User: This antibody Fv covers a largely helical surface, with adjoining loops and a short stretch of strand, on ribonuclease VapC from Acidobacteriota. How does it sit there?

Target: MSVGRKPSVSSPVVLDTSAIVALLDEEPGADLVRSVIFNAAISAVTLAEAYSILSKRGQDGIAALSEIRFAIEHVIPFTEDQAETAGALRGPTKHAGLSLGDRACIALAIALGVELYTADRIWATLNLPCTIKLIR

Starting design: VH: EVQLVESGGGLVQPKGSLKLSCAASGFTFSDVWTNWVRQAPGKGLEWVARIRNKSYFYVTYYADSVKDRFTISRDDSQSMLYLQMNNLKTEDTAMYYCVRNHFQYWGQGTSVTVSS VL: DIQMTQSPASLSASVGETVTITCRASGNVRFFLAWFQQKQGKSPQLLVYNINTLADGVPSRFSGSGSGTQYSLKINSLQPEDFGSYYCQHNSELSTTFGGGTKLEIK

In silico complex, binder last:
């Protein structure tokens, strides 16, 4: 038996790109993301999007993301089932301008049955089949 | 319940070898990276080694004090972590802990004494 | 590697007092700064991670703070079970470093 207080294992949360960027840029909501990051999962598509955004900032941006990726060990492949869900989300979310990357993130949260953390307020208005947690 | 149980400690002579084991249960061992941390009697904590999971190609990292003498390894099918310790020195005398990623879960430790 | 300089090395206090333990990093730790408690004869336990997030089950009298290279663990209204050793930690992909520890003793 291991020692002391044993924290229960909780369900992961999903972070979108805006949550990751908020953490890196110390935007409002960064503290909340920091508090959950060890229990976070992200889509491989979200990681690609984060690298794309941060690569425009040169090597400092890439280094910062690599440190965040170190903290997050649950990078989830984009699967055929997730692709089907992301495709089905296009119609209901097109008016809000959600990209394929956004829909891949949502598809992951749906697949895992967990909360999705985002800075993008319009996601909370879309009646998505996953719980949206605004970080700010 | 997350459990980490170390074993294999004992008394060994300088320049000898010893292999520590850690049995993991209550979580998907293959998804996480793991560490060995040691504590000499009456002293502070010293990180020893780390091994990442399969997604990161089981890459290993070592403290300078043990590099080239210790080898960390894992067996995901049996949920086991190992530390092979070669060319042991008296300063390797310590309690050795198995620790799951982000240091949230620690085993009880296994004691290693290196003494002539 | 990032060096963690922890102070004080020992501290005496009475039940009900508030104490602060500090840790200075030799370089940028981002947010990978944690605090551990170790009671005599026991394994360390995580108290605070990512600067100021309490681990599950840790009482709210514990708090972490800091930025840059200076970090603190504060314990309000000490209880008998709080006496023991405390360690700060920086964690990264390549290595993990601990502070030298602070032994908190009953006055």
């Amino acid at each position: 038996m291991s020692v002391g207080r044993k924290p229960s294992v909780s369900s992961p949360v999903v972070l979108d790109t805006s949550a990751i960027v908020a953490l890196l840029d110390e935007e409002p909501g960064a503290d909340l993301v920091r508090s959950v990051i060890f229990n976070a999962a992200i889509s491989a598509v979200t990681l690609a999007e984060a690298y794309s955004i941060l690569s425009k900032r040169g090597q400092d941006g890439i280094a910062a993301l690599s440190e965040i990726r170190f903290a997050i060990e649950h990078v989830i492949p984009f699967t055929e089932d997730q692709a089907e869900t992301a495709g089905a989300l296009r119609g209901p979310t097109k008016h809000a301008g959600l990209s394929l990357g956004d829909r891949a993130c949502i598809a992951l949260a749906i697949a895992l049955g967990v909360e999705l953390y985002t800075a993008d307020r319009i996601w909370a208005t879309l009646n998505l089949p996953c719980t949206i947690k605004l970080i700010r | 319940e997350v459990q980490l149980v170390e074993s294999g400690g004992g008394l060994v002579q300088p320049k000898g070898s010893l292999k520590l084991s850690c049995a993991a249960s209550g979580f998907t061992f293959s998804d996480v990276w793991t560490n060995w941390v040691r504590q000499a009697p009456g002293k502070g904590l010293e990180w020893v080694a780390r091994i990442r999971n399969k997604s990161y190609f089981y890459v290993t990292y070592y403290a300078d004090s043990v590099k080239d003498r210790f080898t960390i390894s894992r067996d995901d099918s049996q949920s086991m972590l190992y530390l092979q310790m070669n060319n042991l020195k008296t300063e390797d005398t310590a309690m050795y802990y198995c620790v799951r990623n982000h240091f949230q879960y620690w085993g009880q430790g296994t004691s290693v004494t290196v003494s002539s | 590697d990032i060096q963690m300089t922890q102070s004080p090395a020992s501290l005496s206090a009475s039940v009900g007092e508030t104490v602060t333990i500090t840790c200075r990093a030799s370089g940028n730790v981002r947010f990978f700064l944690a605090w551990f408690q170790q009671k005599q004869g026991k394994s360390p336990q995580l108290l605070v991670y990512n600067i100021n997030t309490l681990a599950d089950g840790v009482p709210s009298r514990f708090s972490g703070s800091g930025s840059g290279t200076q970090y603190s663990l504060k314990i309000n209204s000490l209880q008998p079970e709080d006496f023991g050793s405390y360690y700060c930690q920086h964690n990264s992909e390549l290595s993990t470093t601990f502070g030298g520890g602070t032994k908190l003793e009953i006055k």

Expert: All structures and rankings here come from prediction, and none is measured. H: and L: mark the binder's heavy and light chains, each numbered sequentially, and residues without a prefix are the target's. The light chain lies across Arg34, Ser35, Phe38 and Glu67, the heavy chain meets Arg69, Glu73 and His74, and both touch Phe70.

User: What happens with L:R30K/L:T53D/L:S92G?

Expert: This mutant ranks worse than the starting design and is dropped. Originally, L:Arg30 in CDR-L1 forms a salt bridge with Glu67, L:Thr53 rests against Ser35, and L:Ser92 grazes Phe70. The mutant cannot be placed reliably on the target, so its contacts are unknown and no single change can be blamed.

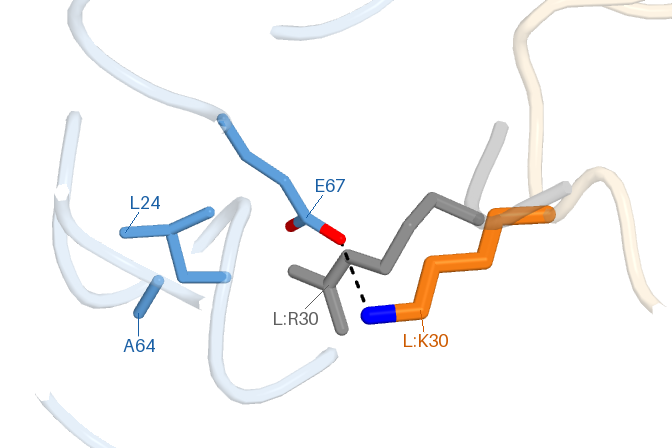
L:R30K near the target's Leu24, Ala64 and Glu67, with the old side chain gray, the new one orange and target residues blue. In every panel, a dashed line is a polar contact in that particular model; only those that persist from model to model count as bonds in the text.

User: What about H:Y56R?

Expert: It ranks far better and becomes the best design so far. In CDR-H2, tyrosine simply leans on Arg69. Arginine keeps that contact and adds hydrogen bonds to the backbone of Arg69 and Ile72. Its long, donor-rich side chain suits backbone carbonyls, which probably outweighs the like charge of Arg69 and some lost contact with Ala71 and Glu73 elsewhere.

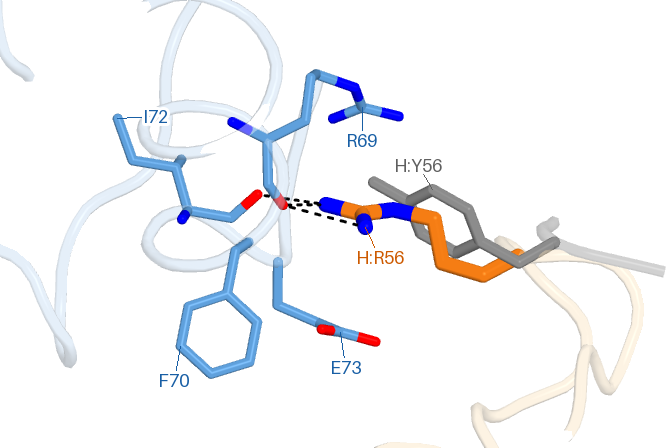
H:Y56R beside the target's Arg69, Phe70, Ile72 and Glu73.

User: How does H:Y105P/L:Y49L/L:I51V do?

Expert: It ranks far worse, so it is set aside. Leucine at framework position L:49 still touches Phe38 but lacks the hydroxyl that bonds to the Ser35 backbone, and L:Asn50 loses a backbone hydrogen bond with Arg34. Those losses may matter more than the new contacts of H:Pro105 with Pro7 and L:Val51 with Arg34.

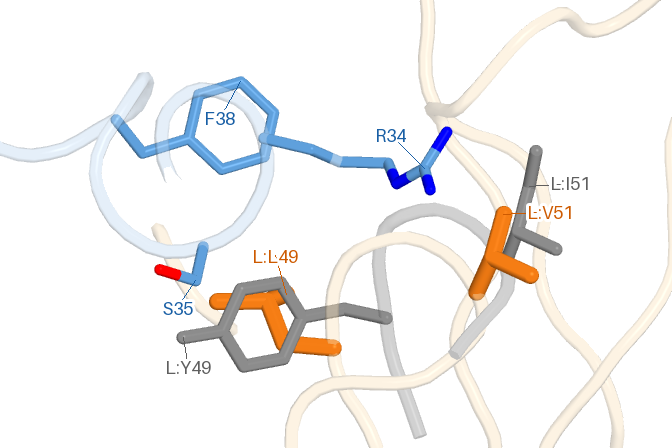
L:Y49L and L:I51V with the target's Arg34, Ser35 and Phe38.

User: And H:D31Y/H:R100Y?

Expert: The pair ranks worse and is not kept. In CDR-H1, H:Tyr31 lies against His74, which the aspartate only brushes, while H:Tyr100 in CDR-H3 loses arginine's faint touch on Val9. The heavy chain gains contacts with Phe70 and Glu73, and L:Arg30 leaves Ala64. These contacts do not clearly explain the decline.

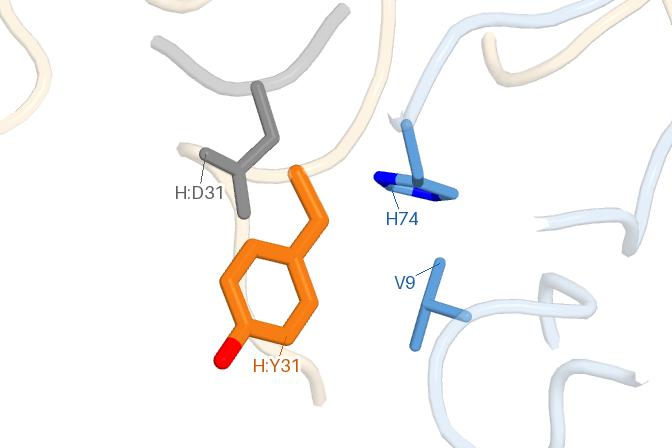
H:D31Y with the target's Val9 and His74.

User: What does H:R56S do?

Expert: Serine ranks worse, and arginine stays. The short side chain hardly reaches Arg69, the hydrogen bonds to the Arg69 and Ile72 backbone disappear, and the binder shifts. Since tyrosine also lacks those bonds, this position seems to need a donor with a long, flexible reach.

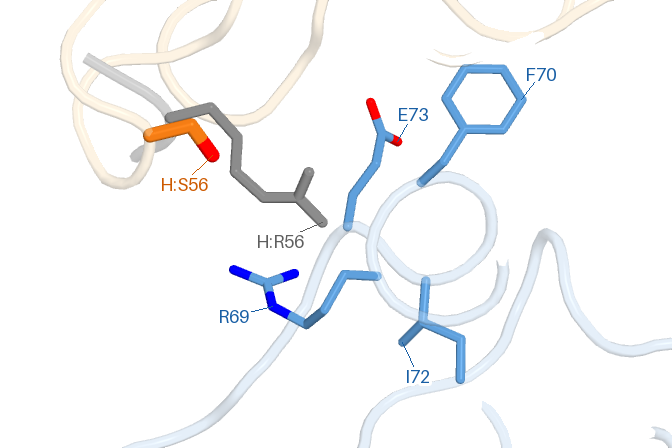
H:R56S beside the target's Arg69, Phe70, Ile72 and Glu73.

User: Where does L:T53Y land?

Expert: It ranks worse than the best design so far, which keeps its threonine. That CDR-L2 residue contacts only Ser35, whereas tyrosine also covers Arg34 and hydrogen-bonds to the Asp31 backbone. L:Arg30 again leaves Ala64. The bulky ring may be awkward here, but the added contacts offer no clear reason.

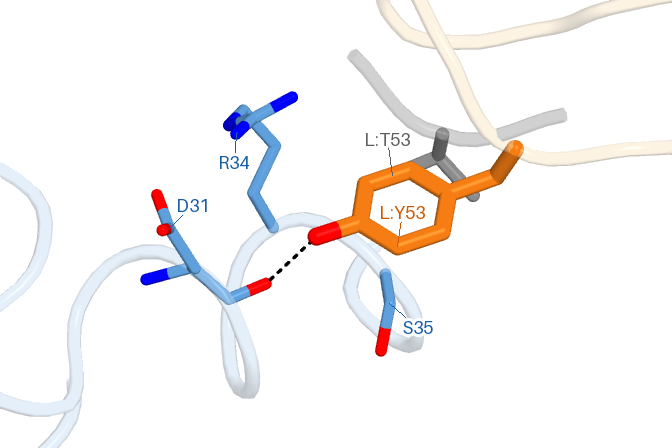
L:T53Y against the target's Asp31, Arg34 and Ser35.

User: What comes of H:Q104D/L:F32M?

Expert: This mutant ranks better, and both changes carry forward. In CDR-L1, methionine keeps phenylalanine's contacts with Phe38 and Phe70 but gives up Glu67 and Ala71. In CDR-H3, position H:104 trades a glancing contact with Phe38 for equally light ones along Gly4 to Pro7.

The binder shifts, with L:Arg30 now bonding to the Asp60 backbone and H:Ser55 taking over from H:Trp33 in bonding to Glu73. Flexible methionine may allow this seating, and aspartate may suit the basic Arg5 and Lys6, but neither change is tested alone.

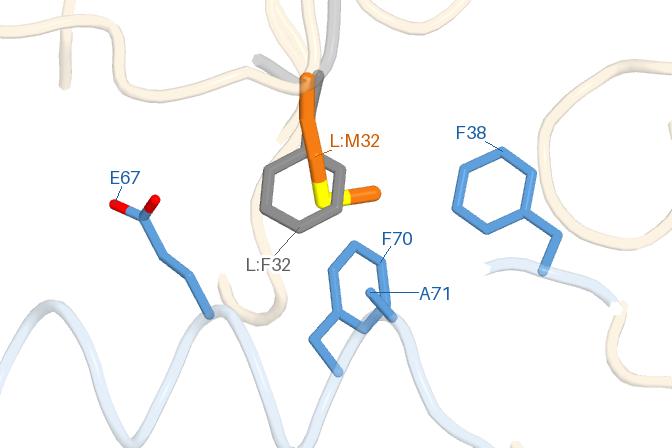
L:F32M among the target's Phe38, Glu67, Phe70 and Ala71.

User: How about H:D104Y/L:N91G?

Expert: The ranking is about the same, so neither is adopted. H:Tyr104 settles against Lys6 and Pro7, while glycine in CDR-L3 gives up most of asparagine's contact with Phe70. H:Arg50 and H:His102 pick up Phe70, but H:Arg52 loses both that residue and its salt bridge with Glu73. Gains and losses appear to cancel.

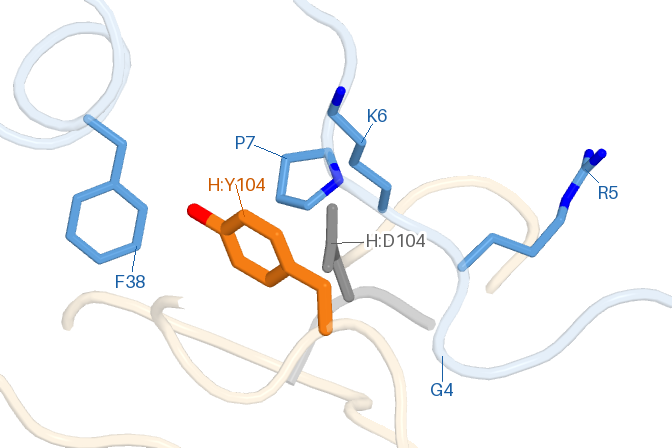
H:D104Y near the target's Gly4, Arg5, Lys6, Pro7 and Phe38.

User: What is the result of L:R30I/L:F31E/L:E93R?

Expert: It ranks far worse and is discarded. In the best design so far, L:Arg30 forms salt bridges with Asp60 and Glu67, L:Phe31 nestles among Leu23, Ile37, Ile68 and Ala71, and L:Glu93 touches Phe70. The mutant has no dependable modelled position. Removing a positive charge beside two acids and putting glutamate in a hydrophobic patch are both plausible causes.

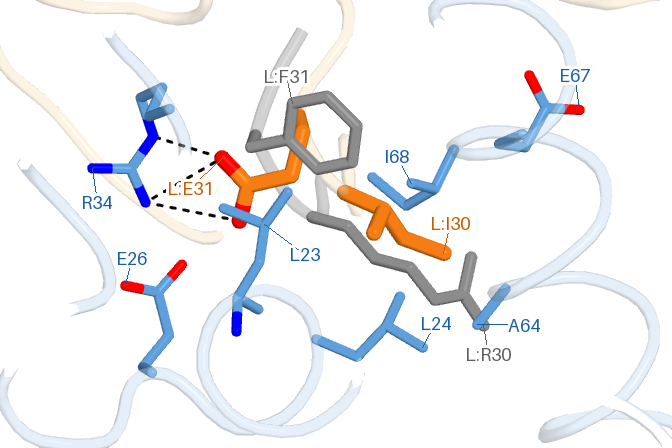
L:F31E and L:R30I with the target's Leu23, Leu24, Glu26, Arg34, Ala64, Glu67 and Ile68.

User: And L:Y49K/L:I51A/L:E93Y?

Expert: This one ranks far worse too, leaving the best design so far unchanged. L:Lys49 retains Phe38 but loses the hydrogen bond to the Ser35 backbone, and L:Ala51 keeps little of isoleucine's contact with Arg34. L:Tyr93 touches Phe70 as glutamate does. The binder shifts, and H:Ser55 lets go of Glu73. Both mutants lacking L:Tyr49 fare badly, which suggests it matters, though both also alter L:Ile51.

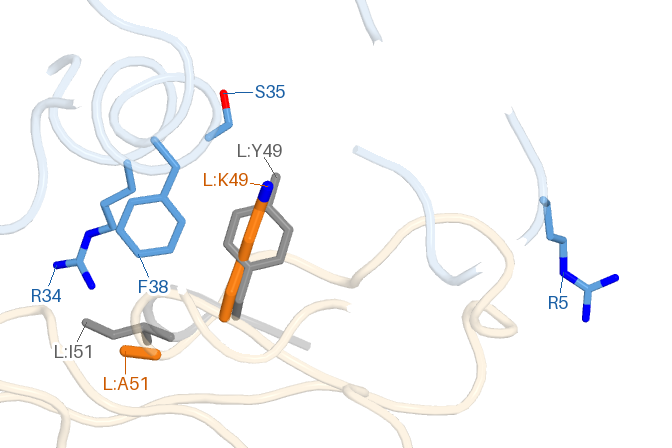
L:Y49K and L:I51A near the target's Arg5, Arg34, Ser35 and Phe38.

User: What about H:D104G/H:Y105M/L:R30N?

Expert: The three together rank worse and are left behind. L:Asn30 still touches Ala64 and hydrogen-bonds to Glu67, but it is neutral and shorter than arginine, so both salt bridges and the reach to Asp60 are gone. The two CDR-H3 positions also lose their contacts with the target's N-terminal loop. Either loss could contribute.

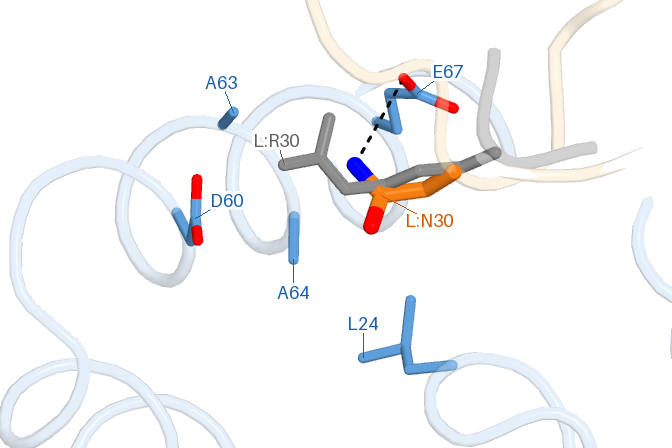
L:R30N with the target's Leu24, Asp60, Ala63, Ala64 and Glu67.

User: How does H:S55P/L:L94E fare?

Expert: It ranks about level and is not carried forward. Proline in CDR-H2 removes serine's hydrogen bond to Glu73, which suggests that this bond is dispensable. At L:94 in CDR-L3, neither leucine nor glutamate makes lasting contact with the target.

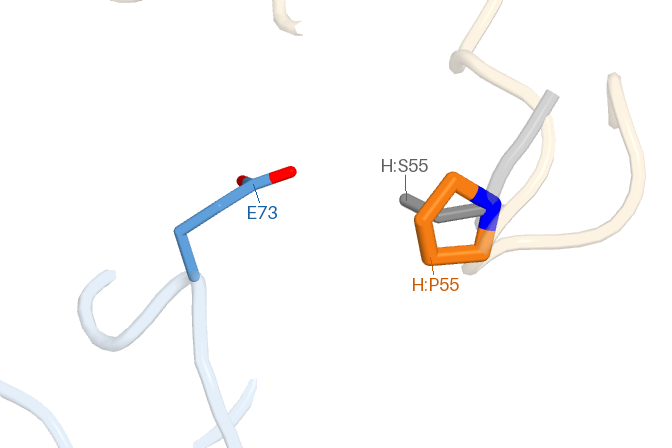
H:S55P beside the target's Glu73.

User: What happens with L:T53V/L:N91G/L:L94E?

Expert: This combination ranks better and is now the best design so far. Valine, about the size of threonine but nonpolar, touches Arg34 as well as Ser35. L:Gly91 again gives up most contact with Phe70, as H:Arg50 and H:His102 move in and H:Arg52 loses its Glu73 salt bridge. This time L:Glu94 reaches the target, with a hydrogen bond to Ser66 and a salt bridge to Arg69.

L:N91G and L:L94E each appear in an earlier mutant that ranks level. Glycine may let the loop bring glutamate into reach, though valine could also account for the gain.

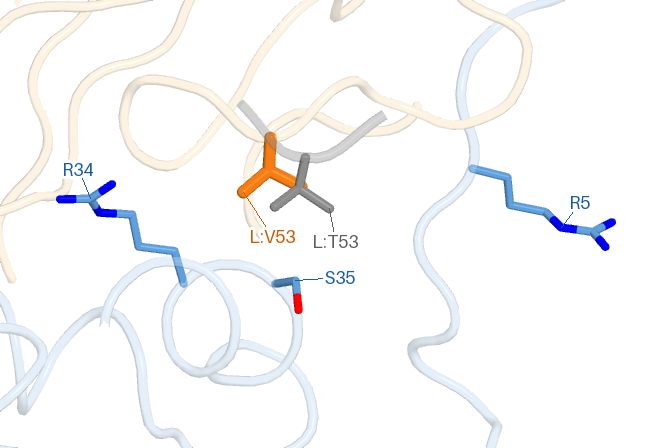
L:T53V near the target's Arg5, Arg34 and Ser35.

User: What does H:D104S do?

Expert: The ranking hardly moves, and aspartate stays. Aspartate skims Gly4 and Lys6, while serine skims Arg5 and Pro7. Neither engages this loop closely, so the negative charge seems to add little in this design.

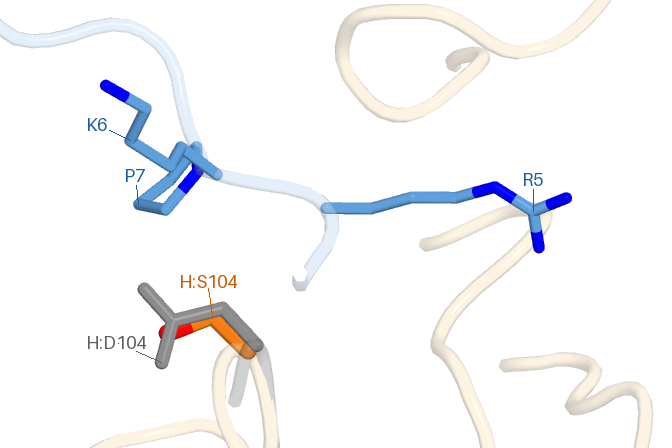
H:D104S near the target's Arg5, Lys6 and Pro7.

User: And H:R56K?

Expert: Lysine ranks about the same as arginine, which is retained. It preserves the hydrogen bonds to the Arg69 and Ile72 backbone and still lies against Glu73, losing the bond to that residue's backbone. Taken with tyrosine and serine, this points to a long, positively charged donor as the useful feature.

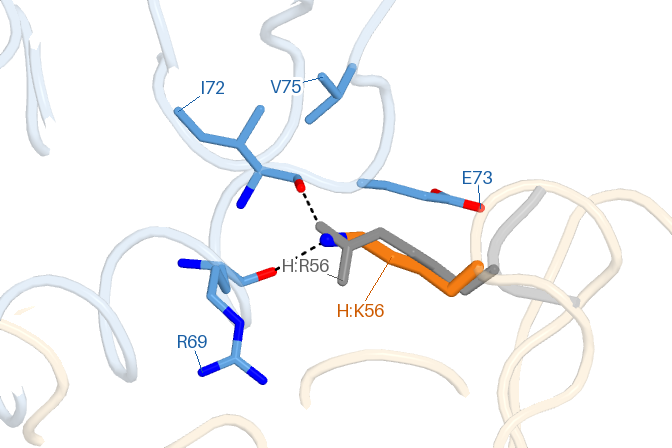
H:R56K with the target's Arg69, Ile72, Glu73 and Val75.

User: How about L:F31S/L:V53I?

Expert: The mutant ranks worse, so both changes are dropped. L:Phe31 contacts Leu23, Leu24, Ile37, Glu67, Ile68 and Ala71, whereas serine keeps only Leu23 and the hydrogen bond from its own backbone to Glu67. L:Ile53 touches Arg34 and Ser35 just as valine does. The vacated hydrophobic patch is the likelier cause, although L:Asn52 also loses a hydrogen bond to Arg34.

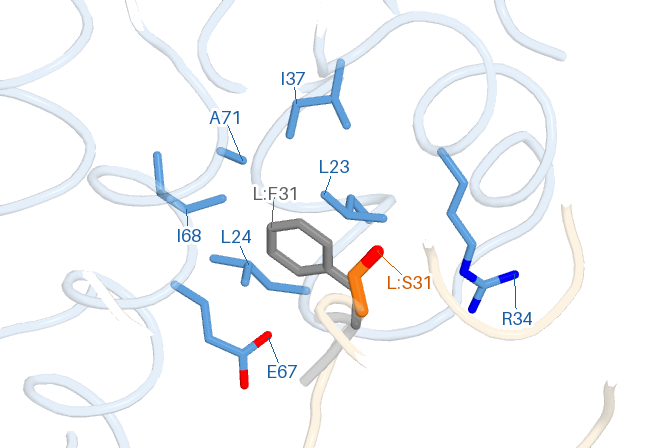
L:F31S among the target's Leu23, Leu24, Arg34, Ile37, Glu67, Ile68 and Ala71.

User: What about H:S55Q?

Expert: It ranks neither better nor worse, and serine remains. The longer glutamine trades contact and a hydrogen bond with Glu73 for the same interactions with His74. As the proline mutant also suggests, this position appears tolerant.

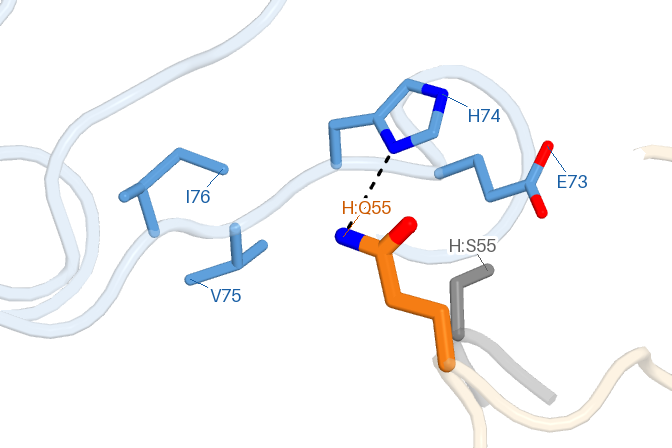
H:S55Q beside the target's Glu73, His74, Val75 and Ile76.

User: Which design is best overall?

Expert: The one carrying H:Y56R/H:Q104D/L:F32M/L:T53V/L:N91G/L:L94E. It ranks far better than the start and has a confidently predicted interface, though whether it really binds is unknown.

Final design: VH: EVQLVESGGGLVQPKGSLKLSCAASGFTFSDVWTNWVRQAPGKGLEWVARIRNKSRFYVTYYADSVKDRFTISRDDSQSMLYLQMNNLKTEDTAMYYCVRNHFDYWGQGTSVTVSS VL: DIQMTQSPASLSASVGETVTITCRASGNVRFMLAWFQQKQGKSPQLLVYNINVLADGVPSRFSGSGSGTQYSLKINSLQPEDFGSYYCQHGSEESTTFGGGTKLEIK

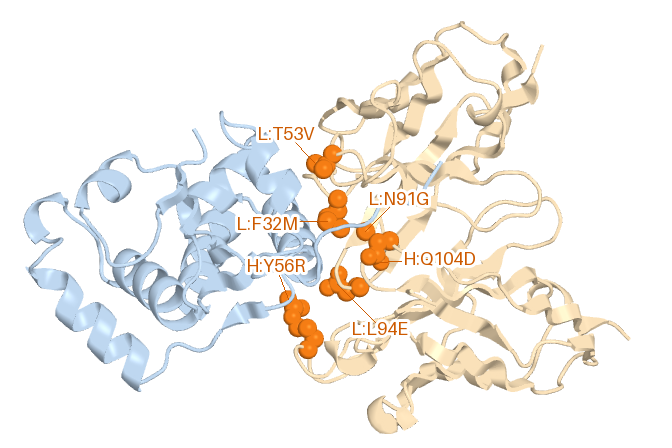
The whole final complex, with the target pale blue, the binder pale orange and side chains that differ from the start as orange spheres.

User: What does this target want from a binder?

Expert: Most clearly, the predictions favor a long, positively charged donor at H:56, arginine or lysine, reaching the backbone of Arg69 and Ile72. Tyrosine and serine rank worse there.

The light-chain preferences come mostly from grouped changes and are less certain. The predictions favor arginine at L:30 beside Asp60 and Glu67, a large hydrophobic side chain at L:31 for the patch around Leu23, Ile37 and Ile68, and tyrosine at L:49 against Phe38. Methionine at L:32 fits against Phe38 and Phe70, and compact valine at L:53 against Arg34 and Ser35. Glutamate at L:94 pairs with Arg69 when accompanied by that valine and glycine at L:91. H:55 and H:104 tolerate several side chains.

The changes to avoid, by these predictions, are shortening H:56, replacing L:Arg30 or L:Tyr49, making L:31 small or charged, and putting tyrosine at L:53, where extra contacts still come with a worse ranking.